The target is a peptidase A2 domain-containing protein from the Microgenomates group.

Target sequence: MAFKFTFREEPSSMFGSVHRPYAPVLFWSEKRKRWLRVFMLVDTGADYTILPKRYANRLGINLSEDTARRSTSGVGGSTAIYILRNTIRAKINTWERKVPLGILDSNSIPPLLGRQGFLETFKVTFHKHVTIFEDK

Starting minibinder sequence: MILDKKIRRKLKKLRKKLKRQGMKDWLDVFDFVVKAMERLLRNVKKISKKRFLRMMKNLLQFQGFEDDIVKEFIKIAAEAYDKVKKKN

A model of the two together, with the target as the first chain:
């Protein structure tokens, strides 16, 4: 079985517009007892899944209690990333995985769907402006 | 000013709605989306209304805004496009 997601055109300050490989991913919020949808950029360059800061409260994640704070370097200087202590349940359509999750102390990034625990567990194909997920 | 006073007032009202709904952490992202809309509208002659609204909807959804907020913003964006198109 395969799921396909058409790229989405959006404005870009640098190029006028770009087409981005988005996928809708549901995250289970243990505190809120519900699945919450996040439109995520499918990013093979991301070692693990990262959400911008604004999603912490939406997912019911307490940064002081549920995460370990790390300092990251190299991207625009020093930035904090909060690594969730336990994996989080994430689902694309019907396929559920347990994923490590980082929350960046900034809203300057898109939600990034990364390799560890998620992308690398599927056959992922980019063909023209379509992203195809197949359970391998 | 690419957005007239009426459009800016409607956007300010929508921004206040977000604040009342406890979405304070999303206000900087709302402002980013407004700036992106302004950039597109400066090129209104080169962008169809359908394409403009599609890009704005995609951006709003990607930033994580709820469907009701997306619908309200898109109504404002459509009005803004028509007003800017008439001036050009």
């Amino acid at each position: 079985m395969a799921f396909k997601f058409t790229f989405r055109e959006e404005p870009s300050s640098m190029f006028g517009s770009v087409h981005r490989p988005y996928a809708p991913v549901l995250f289970w919020s243990e505190k809120r007892k519900r699945w919450l949808r996040v439109f995520m950029l499918v990013d093979t360059g991301a070692d693990y899944t990262i959400l911008p800061k604004r999603y912490a409260n939406r997912l019911g994640i307490n940064l002081s209690e549920d995460t370990a704070r790390r300092s990251t370097s190299g991207v625009g200087g020093s930035t904090a990333i909060y690594i969730l202590r336990n994996t989080i349940r994430a689902k694309i359509n019907t396929w559920e995985r347990k994923v490590p999750l980082g929350i960046l102390d900034s809203n300057s990034i898109p939600p990034l769907l990364g390799r560890q625990g998620f992308l690398e567990t599927f056959k992922v194909t980019f063909h023209k402006h379509v992203t195809i997920f197949e359970d391998k | 000013m690419i957005l007239d006073k009426k459009i800016r007032r409607k956007l300010k009202k929508l921004r206040k709605k977000l604040k009342r709904q406890g979405m304070k952490d999303w206000l900087d992202v709302f402002d980013f989306v407004v700036k992106a809309m302004e950039r597109l509208l400066r090129n209104v002659k080169k962008i169809s209304k359908k394409r403009f609204l599609r890009m704005m909807k995609n951006l709003l959804q990607f930033q994580g805004f709820e469907d009701d907020i997306v619908k309200e913003f898109i109504k404002i964006a459509a009005e803004a496009y028509d007003k800017v198109k008439k001036k050009n």

All the structures and effects we discuss are computed, and none has been confirmed by experiment.

We begin with p.Arg51Asn+p.Arg54Glu+p.Met55Gly+p.Leu59Met, all in the binder's helix 3. Both arginines form salt bridges with target Glu9, and Arg51 also hydrogen-bonds to target Ser17. Met55 and Leu59 lie along the target's Glu9 to Pro11 stretch. This design is predicted to bind far more weakly, and no reliable pose emerges. Plausibly it hurts to trade positive charge for negative beside a glutamate, and glycine may loosen the helix. The starting design remains our baseline.

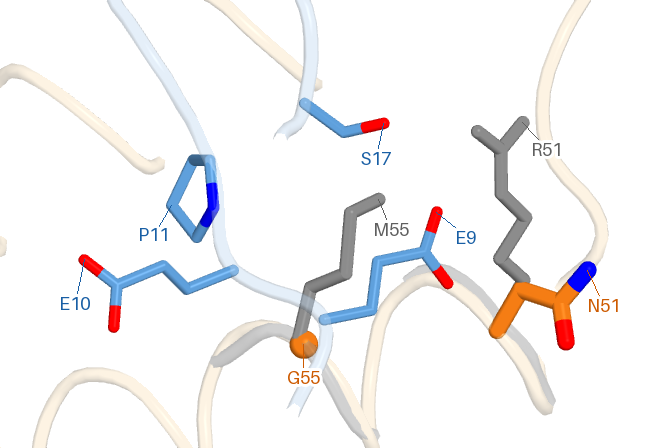
Edits p.Met55Gly and p.Arg51Asn, laid onto the earlier pose near target Glu9, Glu10, Pro11 and Ser17, with old side chains gray, new ones orange and target residues blue. Each close-up shows one of several predicted models, with close polar atoms joined by dashes; only those that persist from model to model count as bonds in the text.

Now take p.Arg39Ser, in helix 2, where the binder's arginine rests against target Ser13. Predicted affinity is essentially unchanged. The serine makes no lasting contact, so that interaction seems dispensable. We keep the baseline.

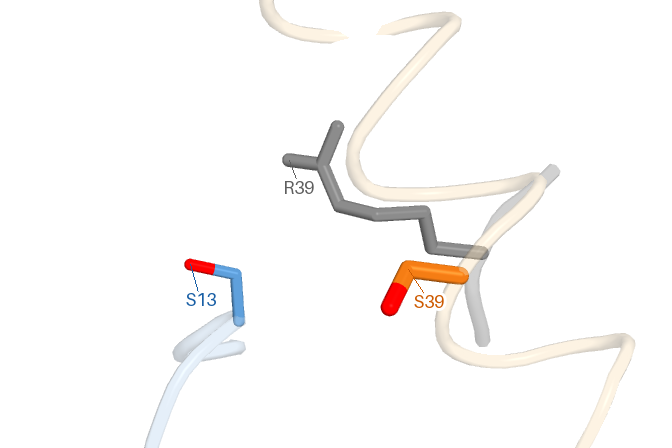
Edit p.Arg39Ser beside target Ser13.

In helix 3, p.Gln61Asn shortens a side chain that hydrogen-bonds to target Arg8 and packs against target Phe39. The design is predicted to bind about as tightly, and is not kept. Asparagine loses the hydrogen bond and only grazes the ring, suggesting that neither contact contributes much.

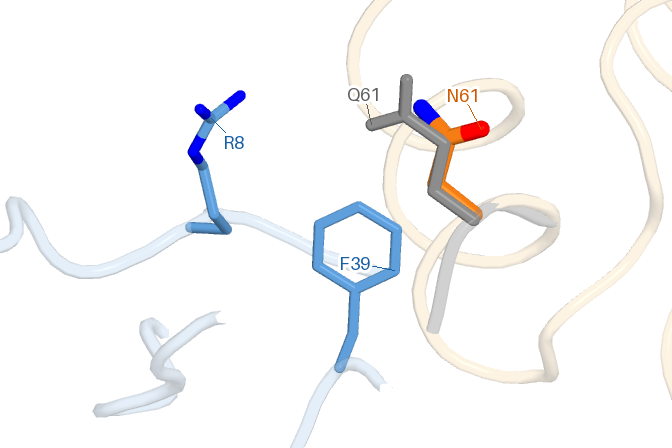
Edit p.Gln61Asn with target Arg8 and Phe39.

Next comes p.Met23Gln+p.Arg39Phe+p.Leu40Phe+p.Arg51Phe. The old residues, in order, brush target Arg58, rest on Ser13, cover Pro11, and bond with Glu9 and Ser17. Expected affinity holds level, so the baseline stands. Binder Gln23 still only brushes its partner, and the phenylalanines at 39 and 40 inherit the old packing. Notice that Phe51 gives up both polar bonds: in this combination, the binder seems able to do without them.

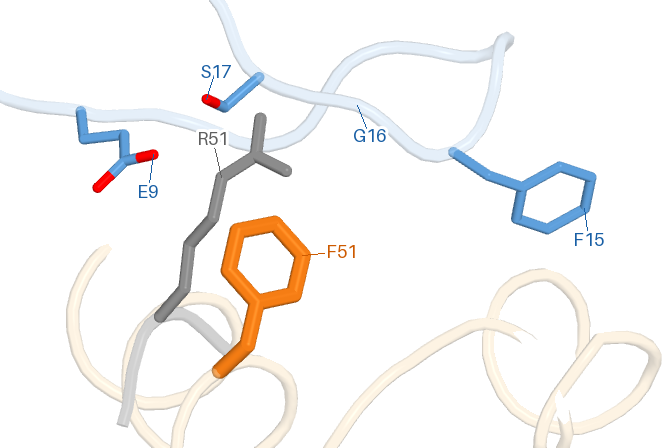
Edit p.Arg51Phe near target Glu9, Phe15, Gly16 and Ser17.

What about p.Phe62Thr? This ring in helix 3 packs against target Tyr22, Phe39, Met40, Leu41, Pro110 and Pro111. The edit is expected to enhance affinity greatly, and it enters the baseline. Threonine touches less of the target, but it hydrogen-bonds to target Glu10 while packing against that residue, Tyr22 and Phe39. Binder Asn58 also gains a hydrogen bond to target Arg8. My reading is that a compact polar group suits a site bordered by a carboxylate better than a bulky ring does.

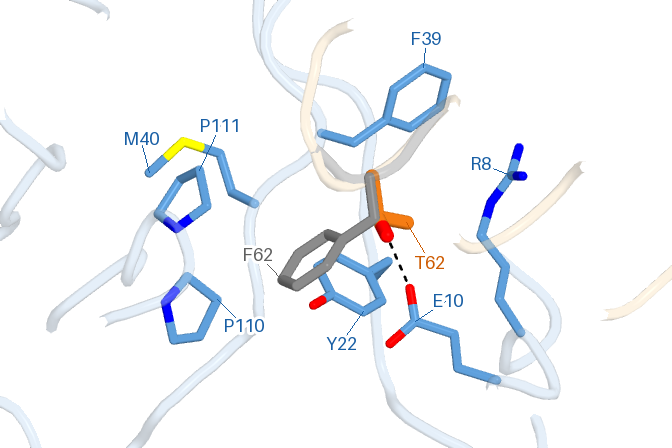
Edit p.Phe62Thr among target Arg8, Glu10, Tyr22, Phe39, Met40, Pro110 and Pro111.

Consider p.Val29Leu+p.Arg54Phe+p.Leu59Ala. Binder Val29, in helix 2, touches target Arg54 and Asn107. The binder's own Arg54 pairs with target Glu9, and its Leu59 sits on target Pro11. The prediction is weaker binding, and we set the design aside. Ala59 still reaches the proline, but the salt bridge goes, and Leu29 retains only target Arg54. Binder Asp25 and Trp26 lose contacts too, so the cost may be spread across the interface.

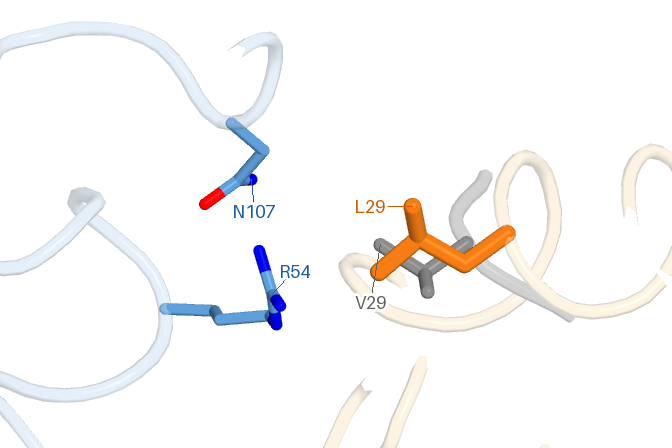
Edit p.Val29Leu with target Arg54 and Asn107.

With p.Arg54Gln+p.Asn58Asp+p.Gly64Trp we again change the binder arginine that pairs with target Glu9. Binder Asn58 hydrogen-bonds to target Arg8 and the Glu9 backbone, while Gly64, in the loop after helix 3, bonds through its backbone to target Arg58. The combination is expected to reduce affinity sharply. It yields no dependable pose and is dropped. Aspartate lacks asparagine's side-chain hydrogen-bond donor, and tryptophan may not fit a turn made with glycine, but we cannot separate these possibilities.

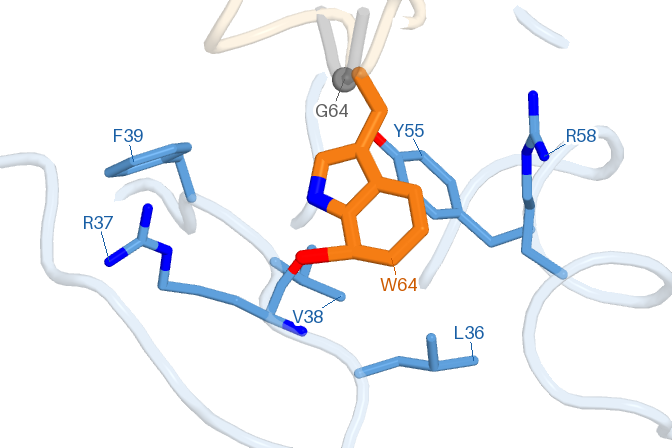
Edit p.Gly64Trp near target Arg37, Phe39, Tyr55 and Arg58.

Let's turn to p.Met23Glu+p.Trp26Phe+p.Val29Glu, in the loop before helix 2 and in that helix. Binder Met23 skims target Arg58, Trp26 lies against target Arg54, Tyr55 and Arg58, and Val29 touches target Arg54 and Asn107. This design is predicted to bind more tightly and becomes the baseline. Glu23 now forms a salt bridge with target Arg58, Glu29 forms one with target Arg54, and Phe26 preserves the aromatic packing. Binder Asp67 also picks up target Arg37. Acids around a ring look well matched to this positively charged target helix, though the credit belongs to the edits together.

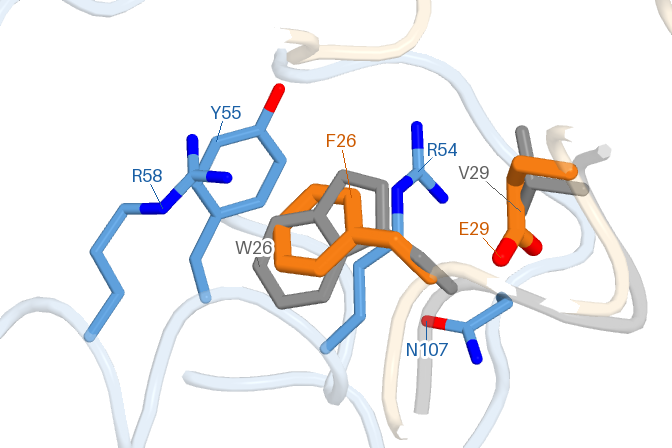
Edits p.Trp26Phe and p.Val29Glu with target Arg54, Tyr55, Arg58 and Asn107.

Back in helix 3, p.Leu59His replaces a leucine resting on target Pro11. Predicted affinity hardly moves, and leucine stays. Histidine packs on the same proline, so this spot apparently accepts a polar ring as well as a greasy chain.

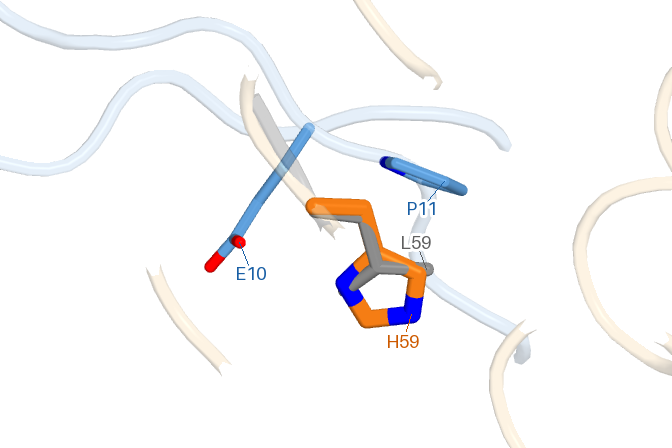
Edit p.Leu59His beside target Glu10 and Pro11.

Over in helix 4, p.Lys86Ala removes a lysine with no persistent target contact. No real change in affinity is expected, and the baseline holds. Alanine makes no contact either, which probably explains the indifference.

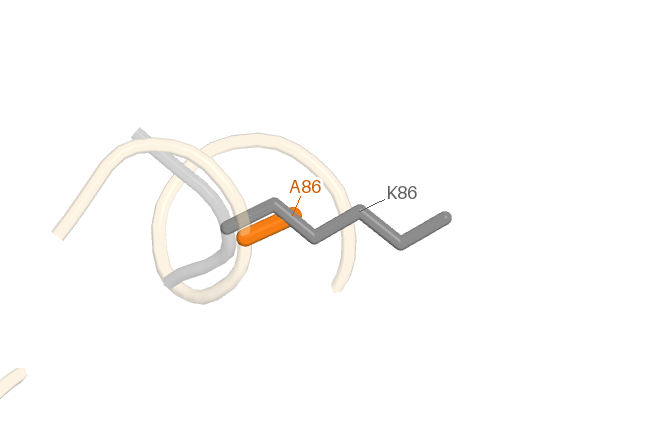
Edit p.Lys86Ala, with no target residue close enough to draw.

Now look at p.Glu29Tyr+p.Thr62Ser+p.Glu66Arg+p.Asp67Leu. Binder Glu29 pairs with target Arg54, Glu66 with target Arg34 and Arg58, and Asp67 with target Arg37, while Thr62 hydrogen-bonds to target Glu10. Much weaker binding is predicted, so we discard it. Ser62 keeps the hydrogen bond, and Tyr29 packs on target Arg54 and Asn107, but the salt bridges of the replaced acids vanish. That loss is a likely cause, especially with binder Arg66 bringing positive charge toward target Arg58.

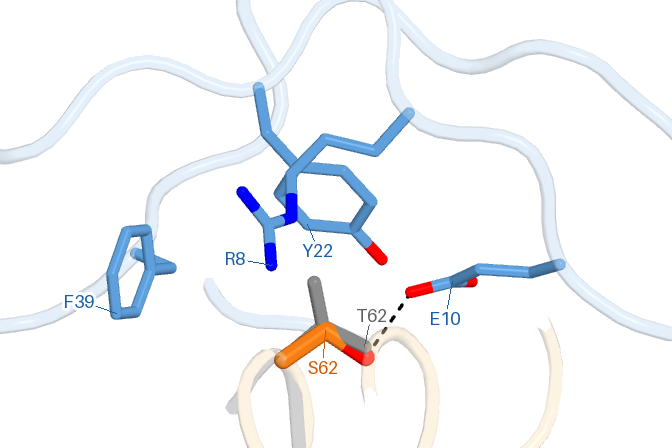
Edit p.Thr62Ser with target Arg8, Glu10, Tyr22 and Phe39.

Then we have p.Phe26Glu+p.Arg39Thr+p.Leu40Phe+p.Asn58Tyr. Binder Phe26 covers target Arg54, Tyr55 and Arg58, positions 39 and 40 meet target Ser13 and Pro11, and binder Asn58 bonds to target Arg8 and the Glu9 backbone. These edits are expected to reduce affinity substantially and go no further. Glu26 pairs with target Arg58, but the ring's broader packing disappears, as does binder Glu23's bridge. Tyr58 leans on target Arg8 without the hydrogen bonds. Since 39 and 40 tolerated earlier changes, I suspect 26 and 58.

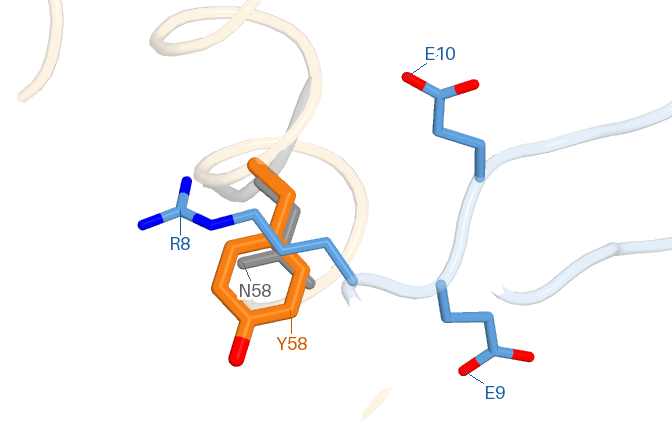
Edit p.Asn58Tyr near target Arg8, Glu9 and Glu10.

In p.Phe26Tyr+p.Glu29Lys+p.Arg51Gln, we alter that same ring, the acid paired with target Arg54, and the arginine bonded to target Glu9 and Ser17. The design is predicted to bind more weakly, leaving the baseline in place. Tyr26 adds hydrogen bonds to target Arg58 and the Arg54 backbone but leaves Tyr55, and Gln51 retains a hydrogen bond to target Glu9. Lys29 places a positive charge beside target Arg54, and that repulsion may outweigh the new bonds.

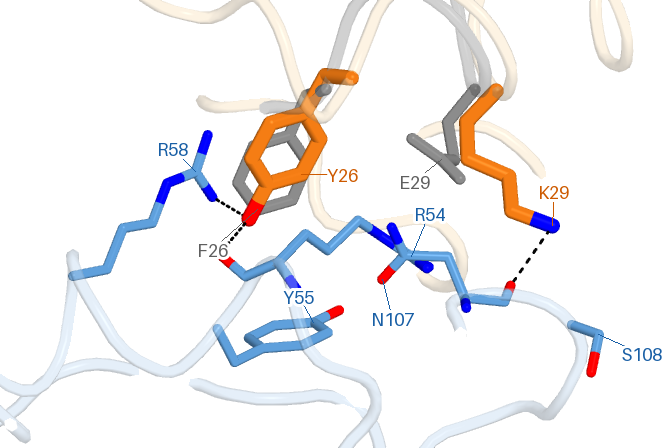
Edits p.Phe26Tyr and p.Glu29Lys with target Arg54, Tyr55, Arg58 and Asn107.

Take p.Arg39Phe+p.Leu40Phe+p.Arg54Leu+p.Gln61Met. In order, the old side chains meet target Ser13, Pro11, Glu9, and Arg8 together with Phe39. Affinity is expected to stay about the same, and nothing is carried forward. Binder Phe40 and Met61 pack against the old partners, while the new residues at 39 and 54 have no steady contact. So binder Arg54's salt bridge seems expendable here, a warning against blaming its loss alone for earlier results.

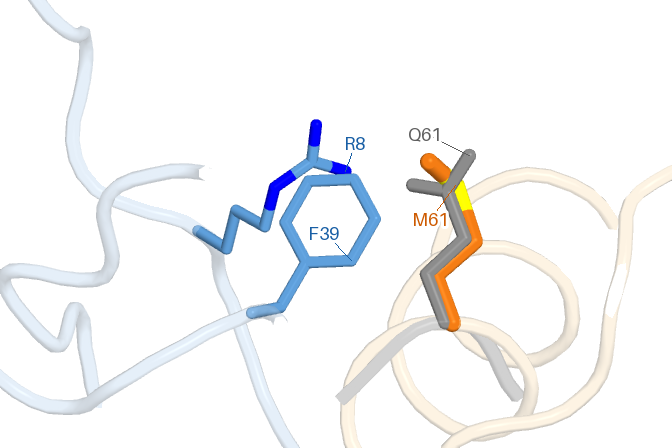
Edit p.Gln61Met with target Arg8 and Phe39.

Our next design is p.Glu23Lys+p.Phe26Tyr+p.Arg39His+p.Asp67Glu. Binder Glu23 and Asp67 pair with target Arg58 and Arg37, Phe26 lies on the target helix, and Arg39 touches target Ser13. Here the prediction is far weaker binding, and the baseline survives. Lys23 and Glu67 make no steady contact, His39 makes only glancing ones, and Tyr26 retains just target Arg58. Even binder Glu66 loses its bridge to that arginine. Reversing the charge at 23 may unsettle the whole patch.

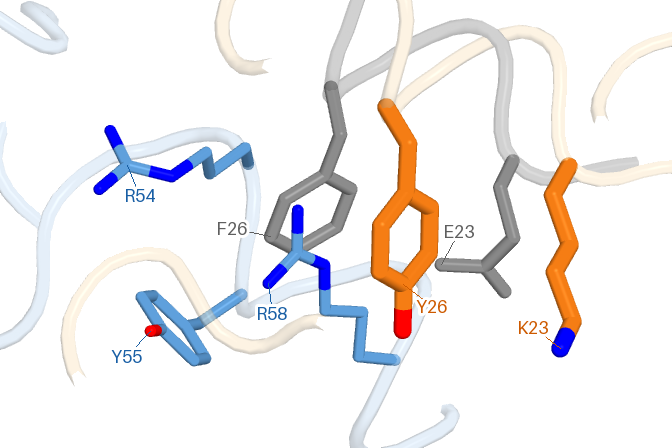
Edits p.Phe26Tyr and p.Glu23Lys near target Arg54, Tyr55 and Arg58.

With p.Glu72Asp, we shorten an acid in helix 4 that has no regular partner on the target. Predicted binding is much as before, so we keep glutamate. Aspartate preserves the charge and likewise stays out of contact, giving little reason for a change.

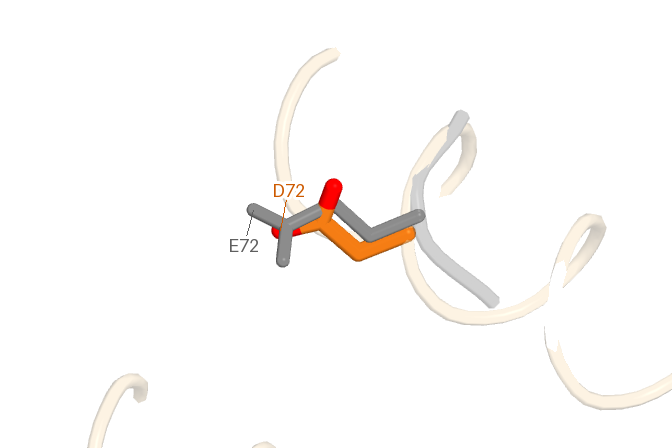
Edit p.Glu72Asp, with no target residue near enough to show.

Now for p.Asp25Gly+p.Phe26Leu+p.Arg51Gln+p.Leu59Pro. Binder Asp25 and Phe26 both rest on target Arg54, the ring also covering Tyr55 and Arg58. Binder Arg51 bonds to target Glu9 and Ser17, and Leu59 sits on target Pro11. We expect this set to reduce affinity markedly, and leave it behind. Gly25 makes only faint contact, Leu26 reaches only target Arg54, and binder Glu29 loses its salt bridge. Gln51 and Pro59 still touch the target, but proline lacks the backbone hydrogen a helix needs and may distort helix 3.

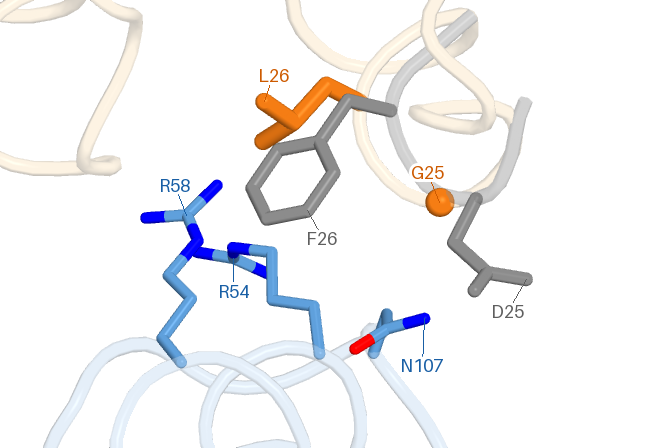
Edits p.Phe26Leu and p.Asp25Gly near target Arg54, Arg58 and Asn107, with the old binder laid onto the new pose.

In helix 2, p.Ala36Ser adds a hydroxyl to a residue that just brushes target Pro11. The expected effect on affinity is negligible, and alanine remains. Serine brushes the proline in the same way, apparently finding no use for its hydroxyl.

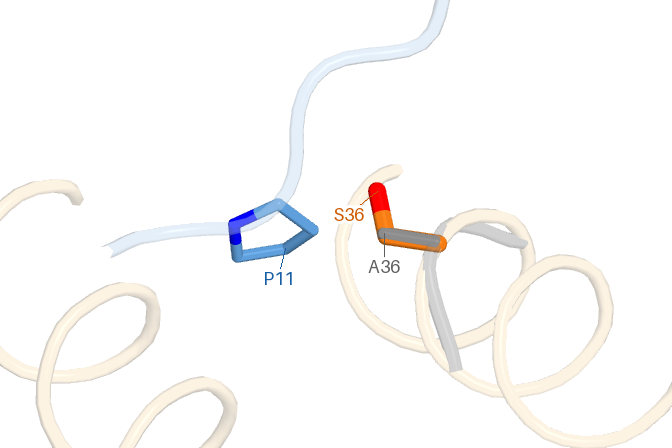
Edit p.Ala36Ser beside target Pro11.

Consider p.Leu18Met+p.Lys24Ser+p.Phe65Leu+p.Lys71Glu, which spans helix 1, two loops and helix 4. None of the old residues touches the target consistently. The design is predicted to bind more tightly, and we adopt it. The new residues make no steady contact either, so contacts do not explain the gain. Removing lysines might ease the approach to the target's arginines, but that is conjecture.

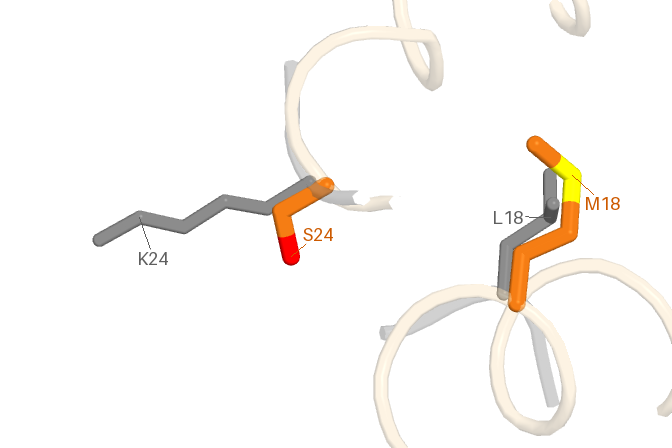
Edits p.Leu18Met and p.Lys24Ser, with no target residue close enough to draw.

That is our best design overall, with a confidently modelled interface and far tighter predicted binding than the start. It carries p.Leu18Met+p.Met23Glu+p.Lys24Ser+p.Trp26Phe+p.Val29Glu+p.Phe62Thr+p.Phe65Leu+p.Lys71Glu.

Final sequence: MILDKKIRRKLKKLRKKMKRQGESDFLDEFDFVVKAMERLLRNVKKISKKRFLRMMKNLLQTQGLEDDIVEEFIKIAAEAYDKVKKKN

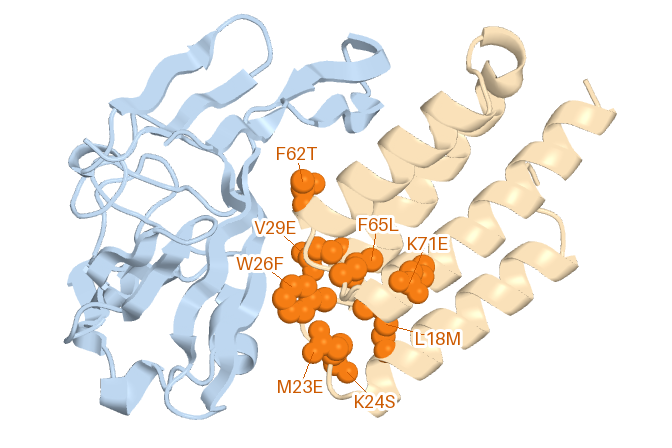
The final complex, with the target pale blue, the binder pale orange and side chains that differ from the start shown as orange spheres.

So what does this target want? Most clearly, the predictions favor a small hydrogen-bonding residue, threonine, at binder position 62, beside target Glu10 and Tyr22. They also favor acids at binder 23, 29, 66 and 67, facing target Arg58, Arg54 and Arg37, with phenylalanine at 26 lying across the target helix. Binder Asn58 and Gly64 look worth preserving for their hydrogen bonds. Remember that, apart from 62, these preferences come from grouped edits.

There appears to be more freedom at binder 36, 39, 40, 59 and 61, and the arginines at 51 and 54 can each be replaced in some combinations. The predictions argue against a bulky ring at 62, positive charges at 23, 29 or 66, and losing the ring at 26, and they suggest keeping glycine and proline out of helix 3.